# Mutating a nanobody against ribosomal protein bL28

The target is the bacterial large ribosomal subunit protein bL28.

Target sequence: MAQVCEFTGIRPLKGNQVSHANNKTRTRQNPNMRSKRFFIPELNRTVRVRVTSNAMRTIDKLGGFSQALLRGNSKNFSHKLQLLRKALQN

Starting nanobody, numbered sequentially rather than by an antibody scheme: QVQLVETGGGLVQAGGSLRLSCVASGGISSINAIGWFRQAPGKERDFVAGILISDGRTYYQDSVKGRFTISRDNAKNTVYLQMNSLKPEDTAVYYCKASVESPGGDDIDDTVWGRGTLVTVSS

Here is the predicted structure of the unmutated complex.
Amino acid sequence: MAQVCEFTGIRPLKGNQVSHANNKTRTRQNPNMRSKRFFIPELNRTVRVRVTSNAMRTIDKLGGFSQALLRGNSKNFSHKLQLLRKALQN
Amino acid sequence: QVQLVETGGGLVQAGGSLRLSCVASGGISSINAIGWFRQAPGKERDFVAGILISDGRTYYQDSVKGRFTISRDNAKNTVYLQMNSLKPEDTAVYYCKASVESPGGDDIDDTVWGRGTLVTVSS
């Protein structure tokens, strides 16, 4: 079952390699998906979030995870991130 | 189960200093972060400062930057809030809060609050 980035809502590319040897060996990887722990200082909570590397760069560009929750497109967020965004707004 | 006890509150004149202590006990190895929050009369609890246990990074609300310092003594399982240049608007009940790994392995940490300690800054 394909994982979806919790911040962008985008499915990451599936790795599908053909071996460069005589045997066709498939290497199944999801190199762009990471499980990363983020800290939300204003809530004093940490949260494990599954995100792509591209999402991590976007989060940094937005000024860190707290700002990314407030400034990001919440329609793309996982339910978990939507709850955390609401907690930050209150 | 983690327990937090705050001490060090009291009455101080504007311009003065206080140091608050938050002593943690019980399952302390599961604490990921500790922070200070405050609640002025008629207001909601508001973030003041926090410290991430894994690497010691600190975070501050803008209104206290340069005046307050959060620090940790691992040997005593204690987090401190040094409050300098106190102002009457700093008057509040100060609460310590811990972010604690959920026993069920949930992605979002549980929270534990201390009982609070009153800080009154007279003009």

All structures and binding effects described here are computed predictions, not experimental measurements.

## Candidate 1: S99Y

Replacing Ser99 in the nanobody's CDR3 with tyrosine is predicted to impair binding severely. The serine lies against target Arg45 and forms a hydrogen bond to the backbone of target Thr46. With tyrosine, the nanobody cannot be placed reliably on the target, so there are no new contacts to interpret. A plausible inference is that the ring is too large for a site so close to the target's strand. The starting design remains the running best.

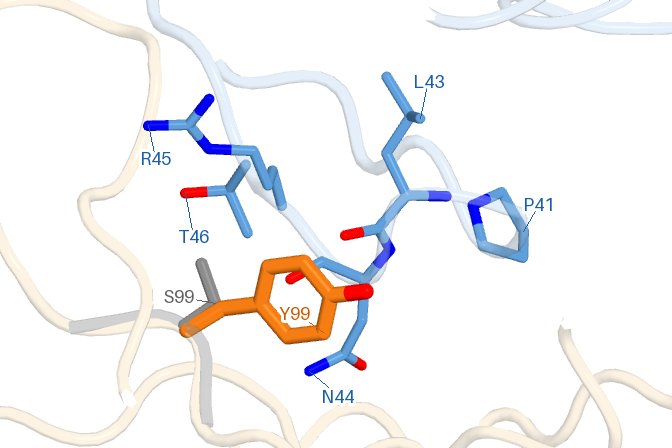
S99Y laid onto the earlier design's pose near target Asn44, Arg45 and Thr46, with the old side chain gray, the new one orange and target residues blue. Here and below, any dashes link polar atoms that lie close in one sampled model; a bond that most other predictions lack is treated as absent in the text.

## Candidate 2: I34S

The CDR1 mutation I34S is predicted to improve binding. Both isoleucine and serine only graze target Asn44, and the neighboring nanobody residue Gly35 loses its backbone hydrogen bond to that asparagine. The contacts therefore do not explain the gain, although a smaller residue might let the loop settle differently. I34S is carried forward in the new running best.

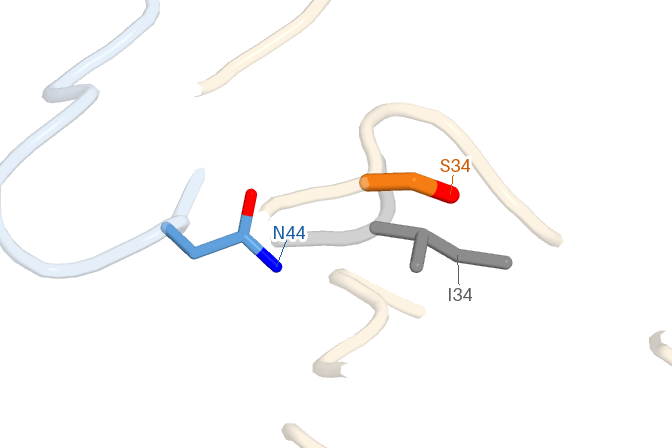
The I34S site beside target Asn44.

## Candidate 3: G105E

With glutamate in place of CDR3 Gly105, the candidate ranks lower than the running best. The glycine backbone forms a hydrogen bond to target Arg48, whereas glutamate finds no lasting partner, despite a charge that could complement arginine. Nanobody Asp107 also loses its salt bridge to Arg48, and nanobody Ser99 loses its contact with target Arg45. Adding a side chain may disturb a loop shape that glycine allows. The mutation is dropped.

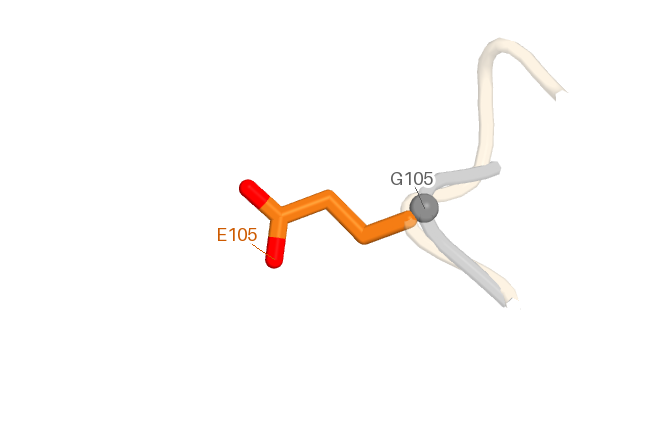
The G105E site, with no target residue near enough to be drawn.

## Candidate 4: G105P

Proline at the same position, G105P, is predicted to bind far worse. The backbone hydrogen bond to target Arg48 disappears, and proline makes no stable contact in exchange. Again, nanobody Asp107 loses its salt bridge to Arg48 and nanobody Ser99 its contact with target Arg45. Proline restricts the backbone where glycine gives it the most freedom, which supports the idea that loop geometry matters here. Gly105 stays.

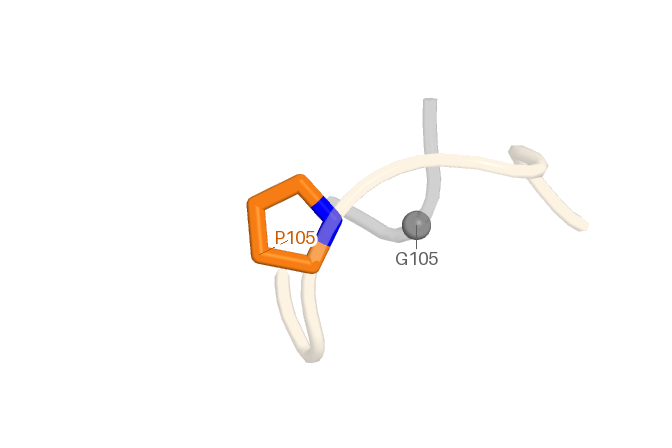
The G105P site, with no target residue in drawing range.

## Candidate 5: L52M

Exchanging CDR2 Leu52 for methionine leaves the ranking about the same. Leucine rests against target Phe39, and the longer methionine keeps that contact while reaching target Arg37 and Thr46. Arg37 also gains a contact with nanobody Asn32 and a salt bridge with nanobody Glu101, while nanobody Ile108 loses touch with target Arg45. The broader contact brings no clear predicted benefit, and the running best keeps leucine.

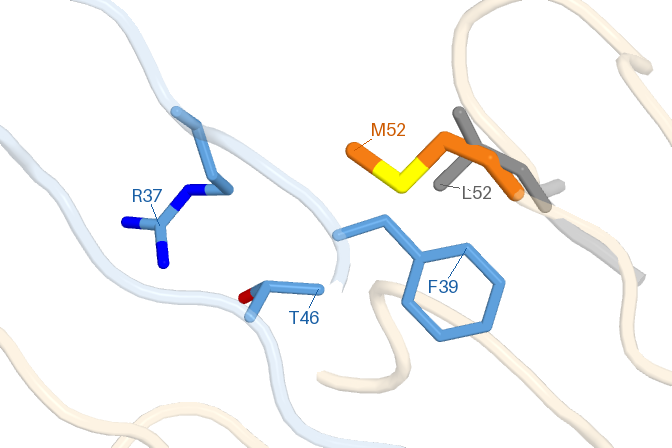
L52M with target Arg37, Phe39 and Thr46.

## Candidate 6: I108M

The CDR3 mutation I108M underperforms in silico. Isoleucine nestles among Arg45 and Val47 of the target's strand and the helical target residues Lys80 and Leu84. Methionine touches the same residues, and nanobody Phe37 gains a contact with target Leu43, so no lost partner accounts for the decline. The branched, less flexible isoleucine may simply fit this largely nonpolar site more closely. It is retained.

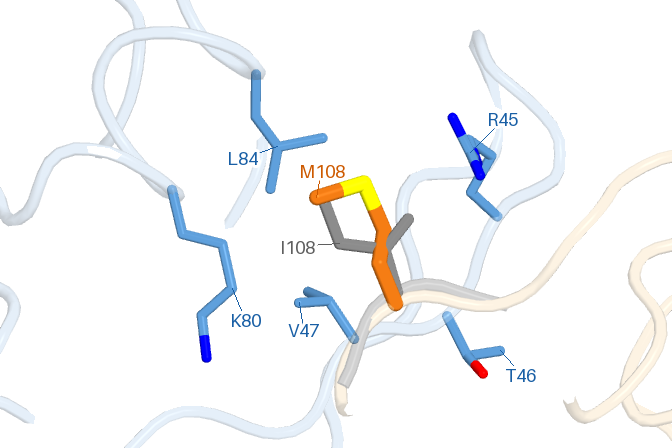
I108M among target Arg45, Val47, Lys80 and Leu84.

## Candidate 7: Y59D

Changing CDR2 Tyr59 to aspartate is predicted to be very harmful. The tyrosine lies against target Phe39 and Pro41, both good partners for an aromatic ring, while the aspartate variant yields no trustworthy binding arrangement. A short, charged side chain probably cannot cover this hydrophobic patch and is costly to remove from water. The running best is unchanged.

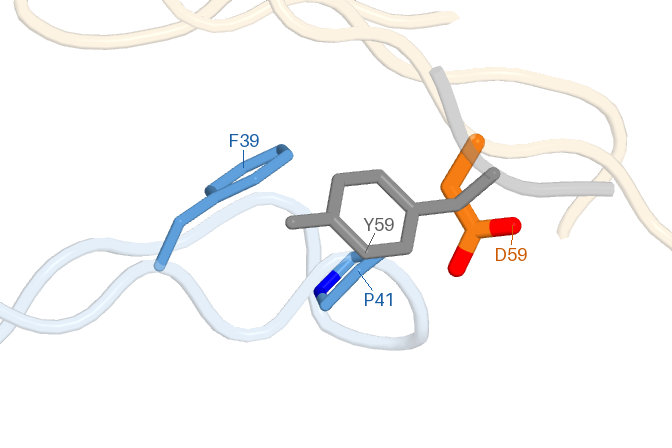
Y59D beside target Phe39 and Pro41.

## Candidate 8: N32F

Phenylalanine in place of CDR1 Asn32 is predicted to bind worse. Asparagine both touches target Thr46 and forms a hydrogen bond with it. Phenylalanine keeps the contact and extends to target Arg37, but its ring cannot supply that bond. Elsewhere, nanobody Phe37 meets target Leu43, and nanobody Asp109 gains a hydrogen bond to the Thr46 backbone. These additions apparently fail to offset the lost polar interaction or the extra bulk, and Asn32 is kept.

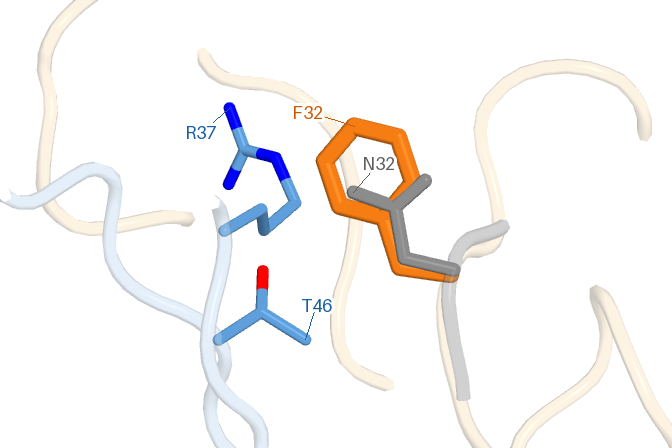
N32F with target Arg37 and Thr46.

## Candidate 9: G105L

The candidate with leucine at CDR3 position 105 ranks far lower. Glycine's backbone hydrogen bond to target Arg48 is lost, and leucine forms no persistent contact with the target. This time the other contacts survive, so loss of the nanobody's Asp107 salt bridge cannot be the general explanation. Charged, cyclic and hydrophobic replacements all underperform, suggesting that the loop needs glycine's small size or backbone freedom. The mutation is discarded.

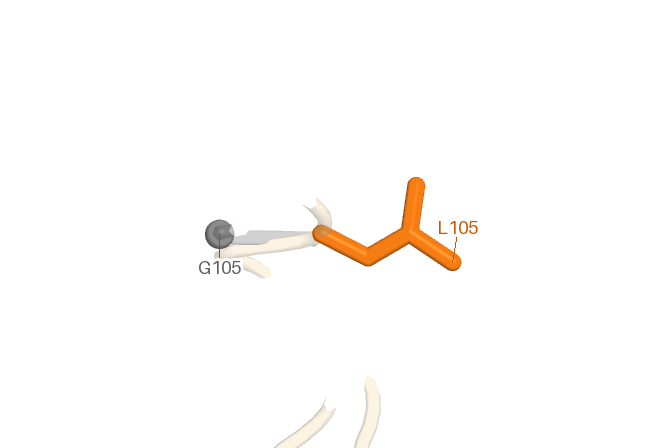
The G105L site, with no target residue close enough to show.

## Candidate 10: I108E

Substituting glutamate for CDR3 Ile108 is predicted to impair binding greatly. In the running best, isoleucine contacts target Arg45, Val47, Lys80 and Leu84; with glutamate, the complex is too uncertain to interpret. Although arginine and lysine are positively charged, their long hydrocarbon stems can form a nonpolar surface with valine and leucine. Such a surface would suit a carboxylate poorly. Ile108 remains.

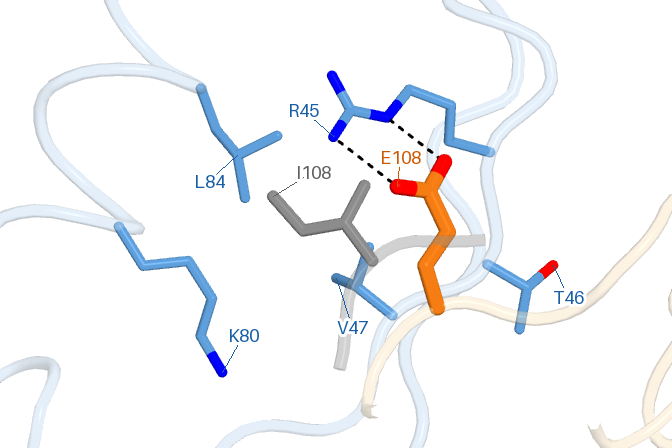
I108E with target Arg45, Val47, Lys80 and Leu84.

## Candidate 11: A98V

The mutation A98V, near the start of CDR3, is predicted to be harmless but no help. Alanine and valine each make only glancing contact with target Asn44, and the rest of the interface is unchanged. The position appears to tolerate a little more bulk without using it against the target. The running best keeps alanine.

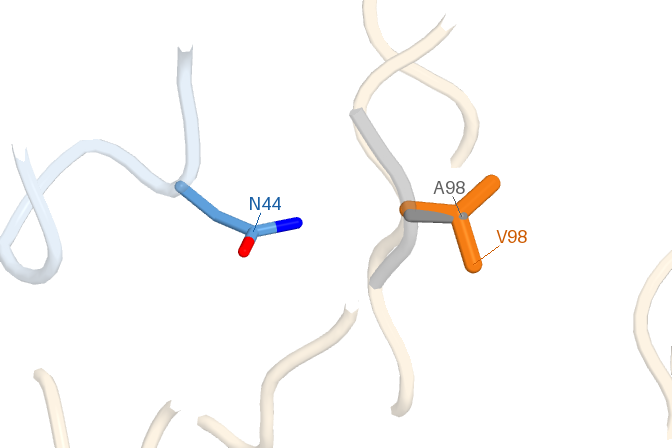
The A98V site near target Asn44.

## Candidate 12: S99Y

S99Y, now made in the design carrying I34S, ranks far lower than the running best. Nanobody Ser99 touches target Arg45 and bonds to the backbone of target Thr46, while the tyrosine variant again has no dependable placement. The change in CDR1 does not rescue this mutation, as would be expected if the problem is local crowding.

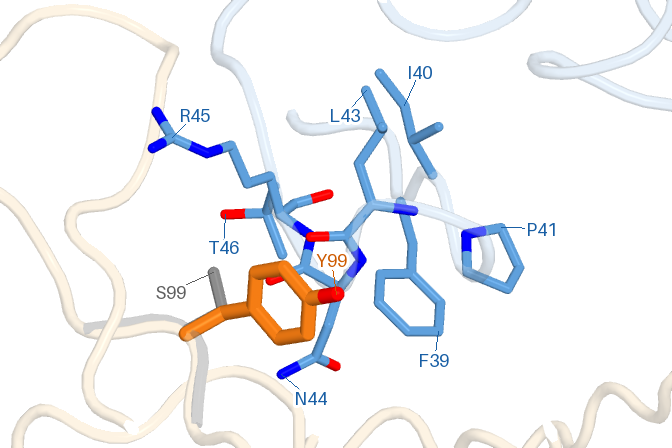
S99Y laid onto the earlier design's pose, with target residues including Phe39, Asn44, Arg45 and Thr46.

## Candidate 13: D109S

With serine replacing CDR3 Asp109, the candidate outperforms the running best in silico. Aspartate forms a salt bridge with target Arg37 and both touches and hydrogen-bonds to target Thr46. Serine gives up these interactions and directs its hydroxyl to the Thr46 backbone. The position's own backbone hydrogen bonds to target Arg45 and Thr46 persist, although nanobody Ser99 loses its contact with Arg45.

A small, neutral side chain may fit this close backbone pairing better, and an exposed salt bridge often contributes little because water competes for both charges. D109S joins I34S in the running best.

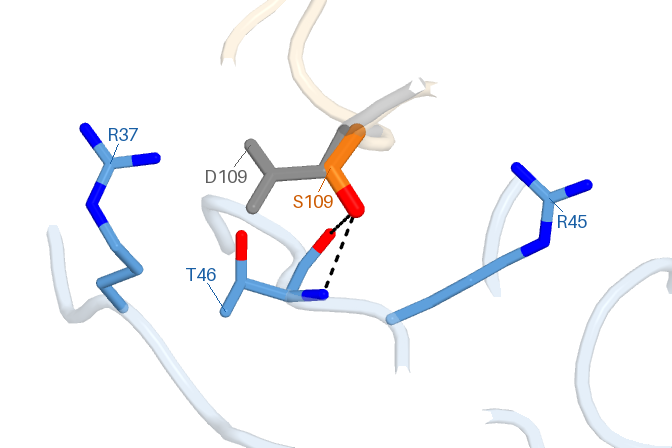
D109S with target Arg37, Arg45 and Thr46.

## Candidate 14: S99D

Aspartate at CDR3 position 99 is predicted to bind much worse. In the current running best, Ser99 touches target Asn44 and bonds to the backbone of target Thr46. Aspartate preserves both interactions, adding a contact with target Arg45 and another hydrogen bond to Thr46. Nanobody Phe37 also reaches target Leu43, and nanobody Glu101 pairs with target Arg37.

However, nanobody Asn32 loses both its hydrogen bond and its contact with Thr46. That loss, together with the cost of confining a charge in a tight site, may outweigh the gains. Serine is retained.

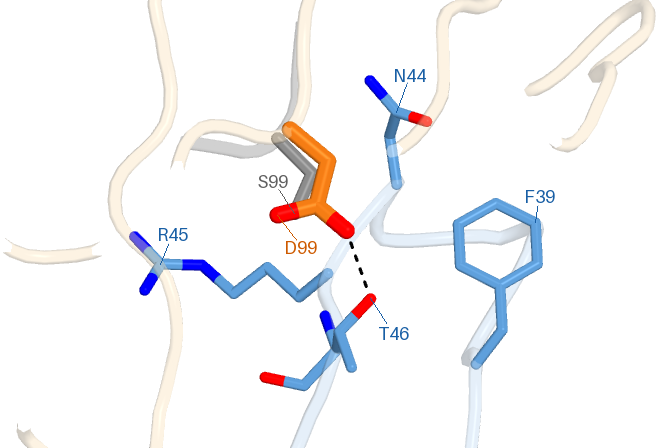
S99D among target Phe39, Asn44, Arg45 and Thr46.

## Candidate 15: L52R

The CDR2 mutation L52R has little effect on predicted binding. Arginine lies against target Phe39 just as leucine does. Its hydrocarbon stem presumably supplies the contact while its charged tip stays in water, which suggests a partly exposed position. The mutation is not carried forward.

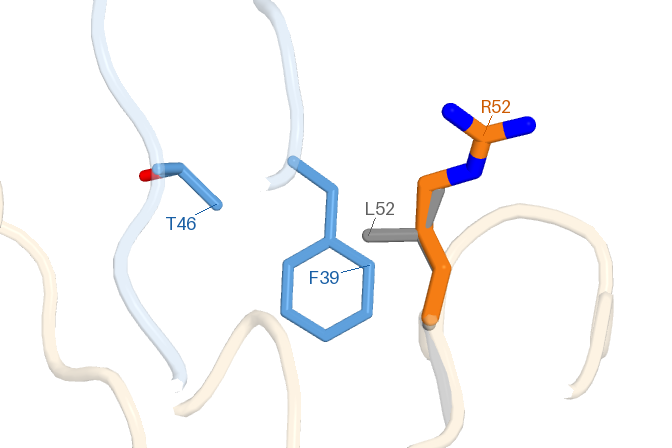
L52R near target Phe39 and Thr46.

## Candidate 16: Y59F

Replacing CDR2 Tyr59 with phenylalanine is predicted to be neutral. The ring still meets target Phe39 and Pro41 without its hydroxyl. Set beside the large predicted loss from Y59D, this result points to the ring as the useful part of the residue. Tyrosine stays in the running best.

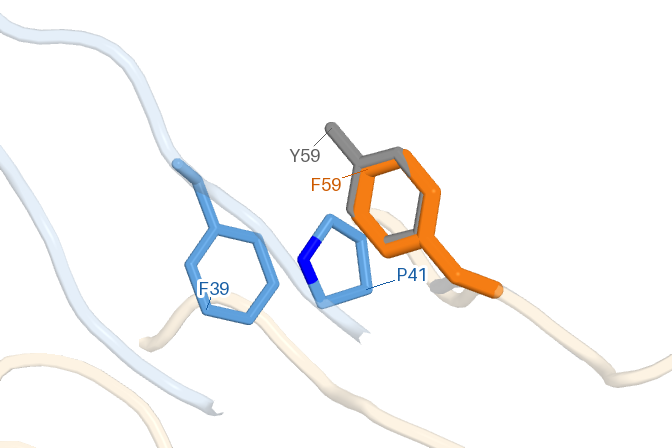
Y59F beside target Phe39 and Pro41.

## Candidate 17: S109Y

Tyrosine in place of CDR3 Ser109 underperforms by a wide margin in silico. The serine bonds through its backbone to target Arg45 and Thr46, and through its hydroxyl to the Thr46 backbone. No reliable complex emerges for the variant. Tyrosine also has a hydroxyl, but carries it on a large ring that probably cannot fit where the two chains run so close. Ser109 is kept.

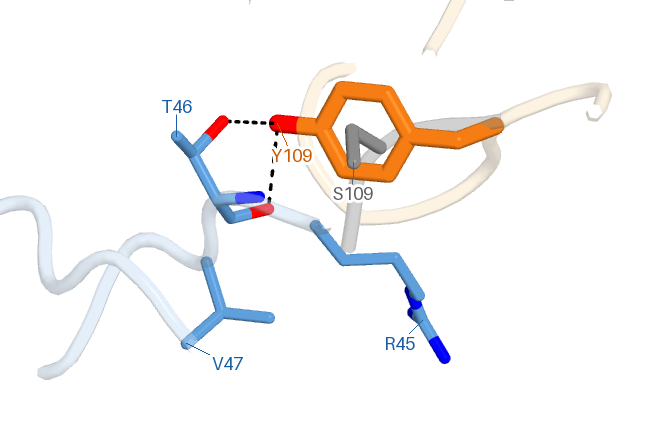
S109Y with target Arg45, Thr46 and Val47.

## Candidate 18: L52F

The candidate with phenylalanine at CDR2 position 52 ranks about level with the running best. The ring keeps leucine's contact with target Phe39 and adds target Arg37 and Thr46, while nanobody Ser99 regains contact with target Arg45. As with methionine, reaching more of the target does not improve the prediction. Leucine remains.

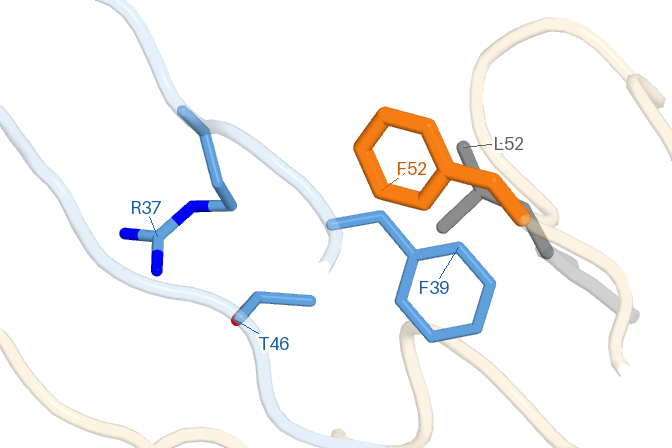
L52F with target Arg37, Phe39 and Thr46.

## Candidate 19: I108Q

Changing CDR3 Ile108 to glutamine is predicted to impair binding. Isoleucine here contacts target Val47, Lys80 and Leu84, but glutamine keeps only Val47. Nanobody Ser99 also loses its hydrogen bond to the backbone of target Thr46. The polar amide seems a poor substitute for a hydrophobic side chain spanning strand and helix, and the mutation is dropped.

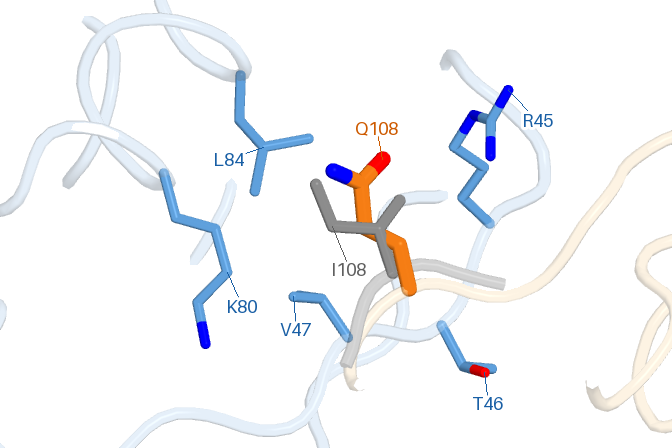
I108Q with target Arg45, Val47, Lys80 and Leu84.

## The final design: I34S and D109S

The overall best design carries I34S and D109S, each predicted to be helpful when introduced. It ranks far higher than the starting nanobody, and its interface is modelled with confidence.

Final sequence: QVQLVETGGGLVQAGGSLRLSCVASGGISSINASGWFRQAPGKERDFVAGILISDGRTYYQDSVKGRFTISRDNAKNTVYLQMNSLKPEDTAVYYCKASVESPGGDDISDTVWGRGTLVTVSS

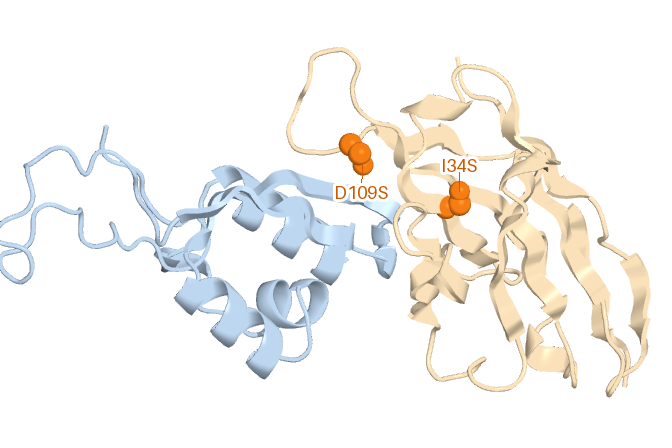
The final complex, with the target pale blue, the nanobody pale orange and the side chains changed by I34S and D109S as orange spheres.

## What this target wants from a binder

The predictions favor a binder that lies closely along the target strand from Asn44 to Arg48. At nanobody positions 99 and 109, they favor serine, which is small, neutral and able to bond to the backbone of target Thr46. Aspartate ranks lower at both positions, and tyrosine far lower. At nanobody position 32, hydrogen-bonding asparagine is preferred to phenylalanine.

Hydrophobic contacts flank this pairing. The target's Val47, Lys80 and Leu84 are best served by nanobody Ile108, with methionine, glutamine and especially glutamate predicted to bind worse. Target Phe39 and Pro41 favor an aromatic ring at nanobody position 59, either tyrosine or phenylalanine.

The modelled interface also includes salt bridges from nanobody Asp107 to target Arg48 and Lys80, and hydrogen bonds from nanobody Lys97 to target Leu43 and Asn44. Framework residues Phe37 and Phe47 cover the area around target Glu42. These positions are never mutated, so their preferences are untested.

Within the nanobody's loops, the predictions favor glycine at 105 and serine over isoleucine at 34, possibly through effects on loop shape. Positions 52 and 98 tolerate the replacements tried without benefit. The changes to avoid are bulk or negative charge at 99 and 109, polar replacements for Ile108, aspartate at 59 and the loss of Gly105. Extra contacts alone are a poor guide to better predicted binding.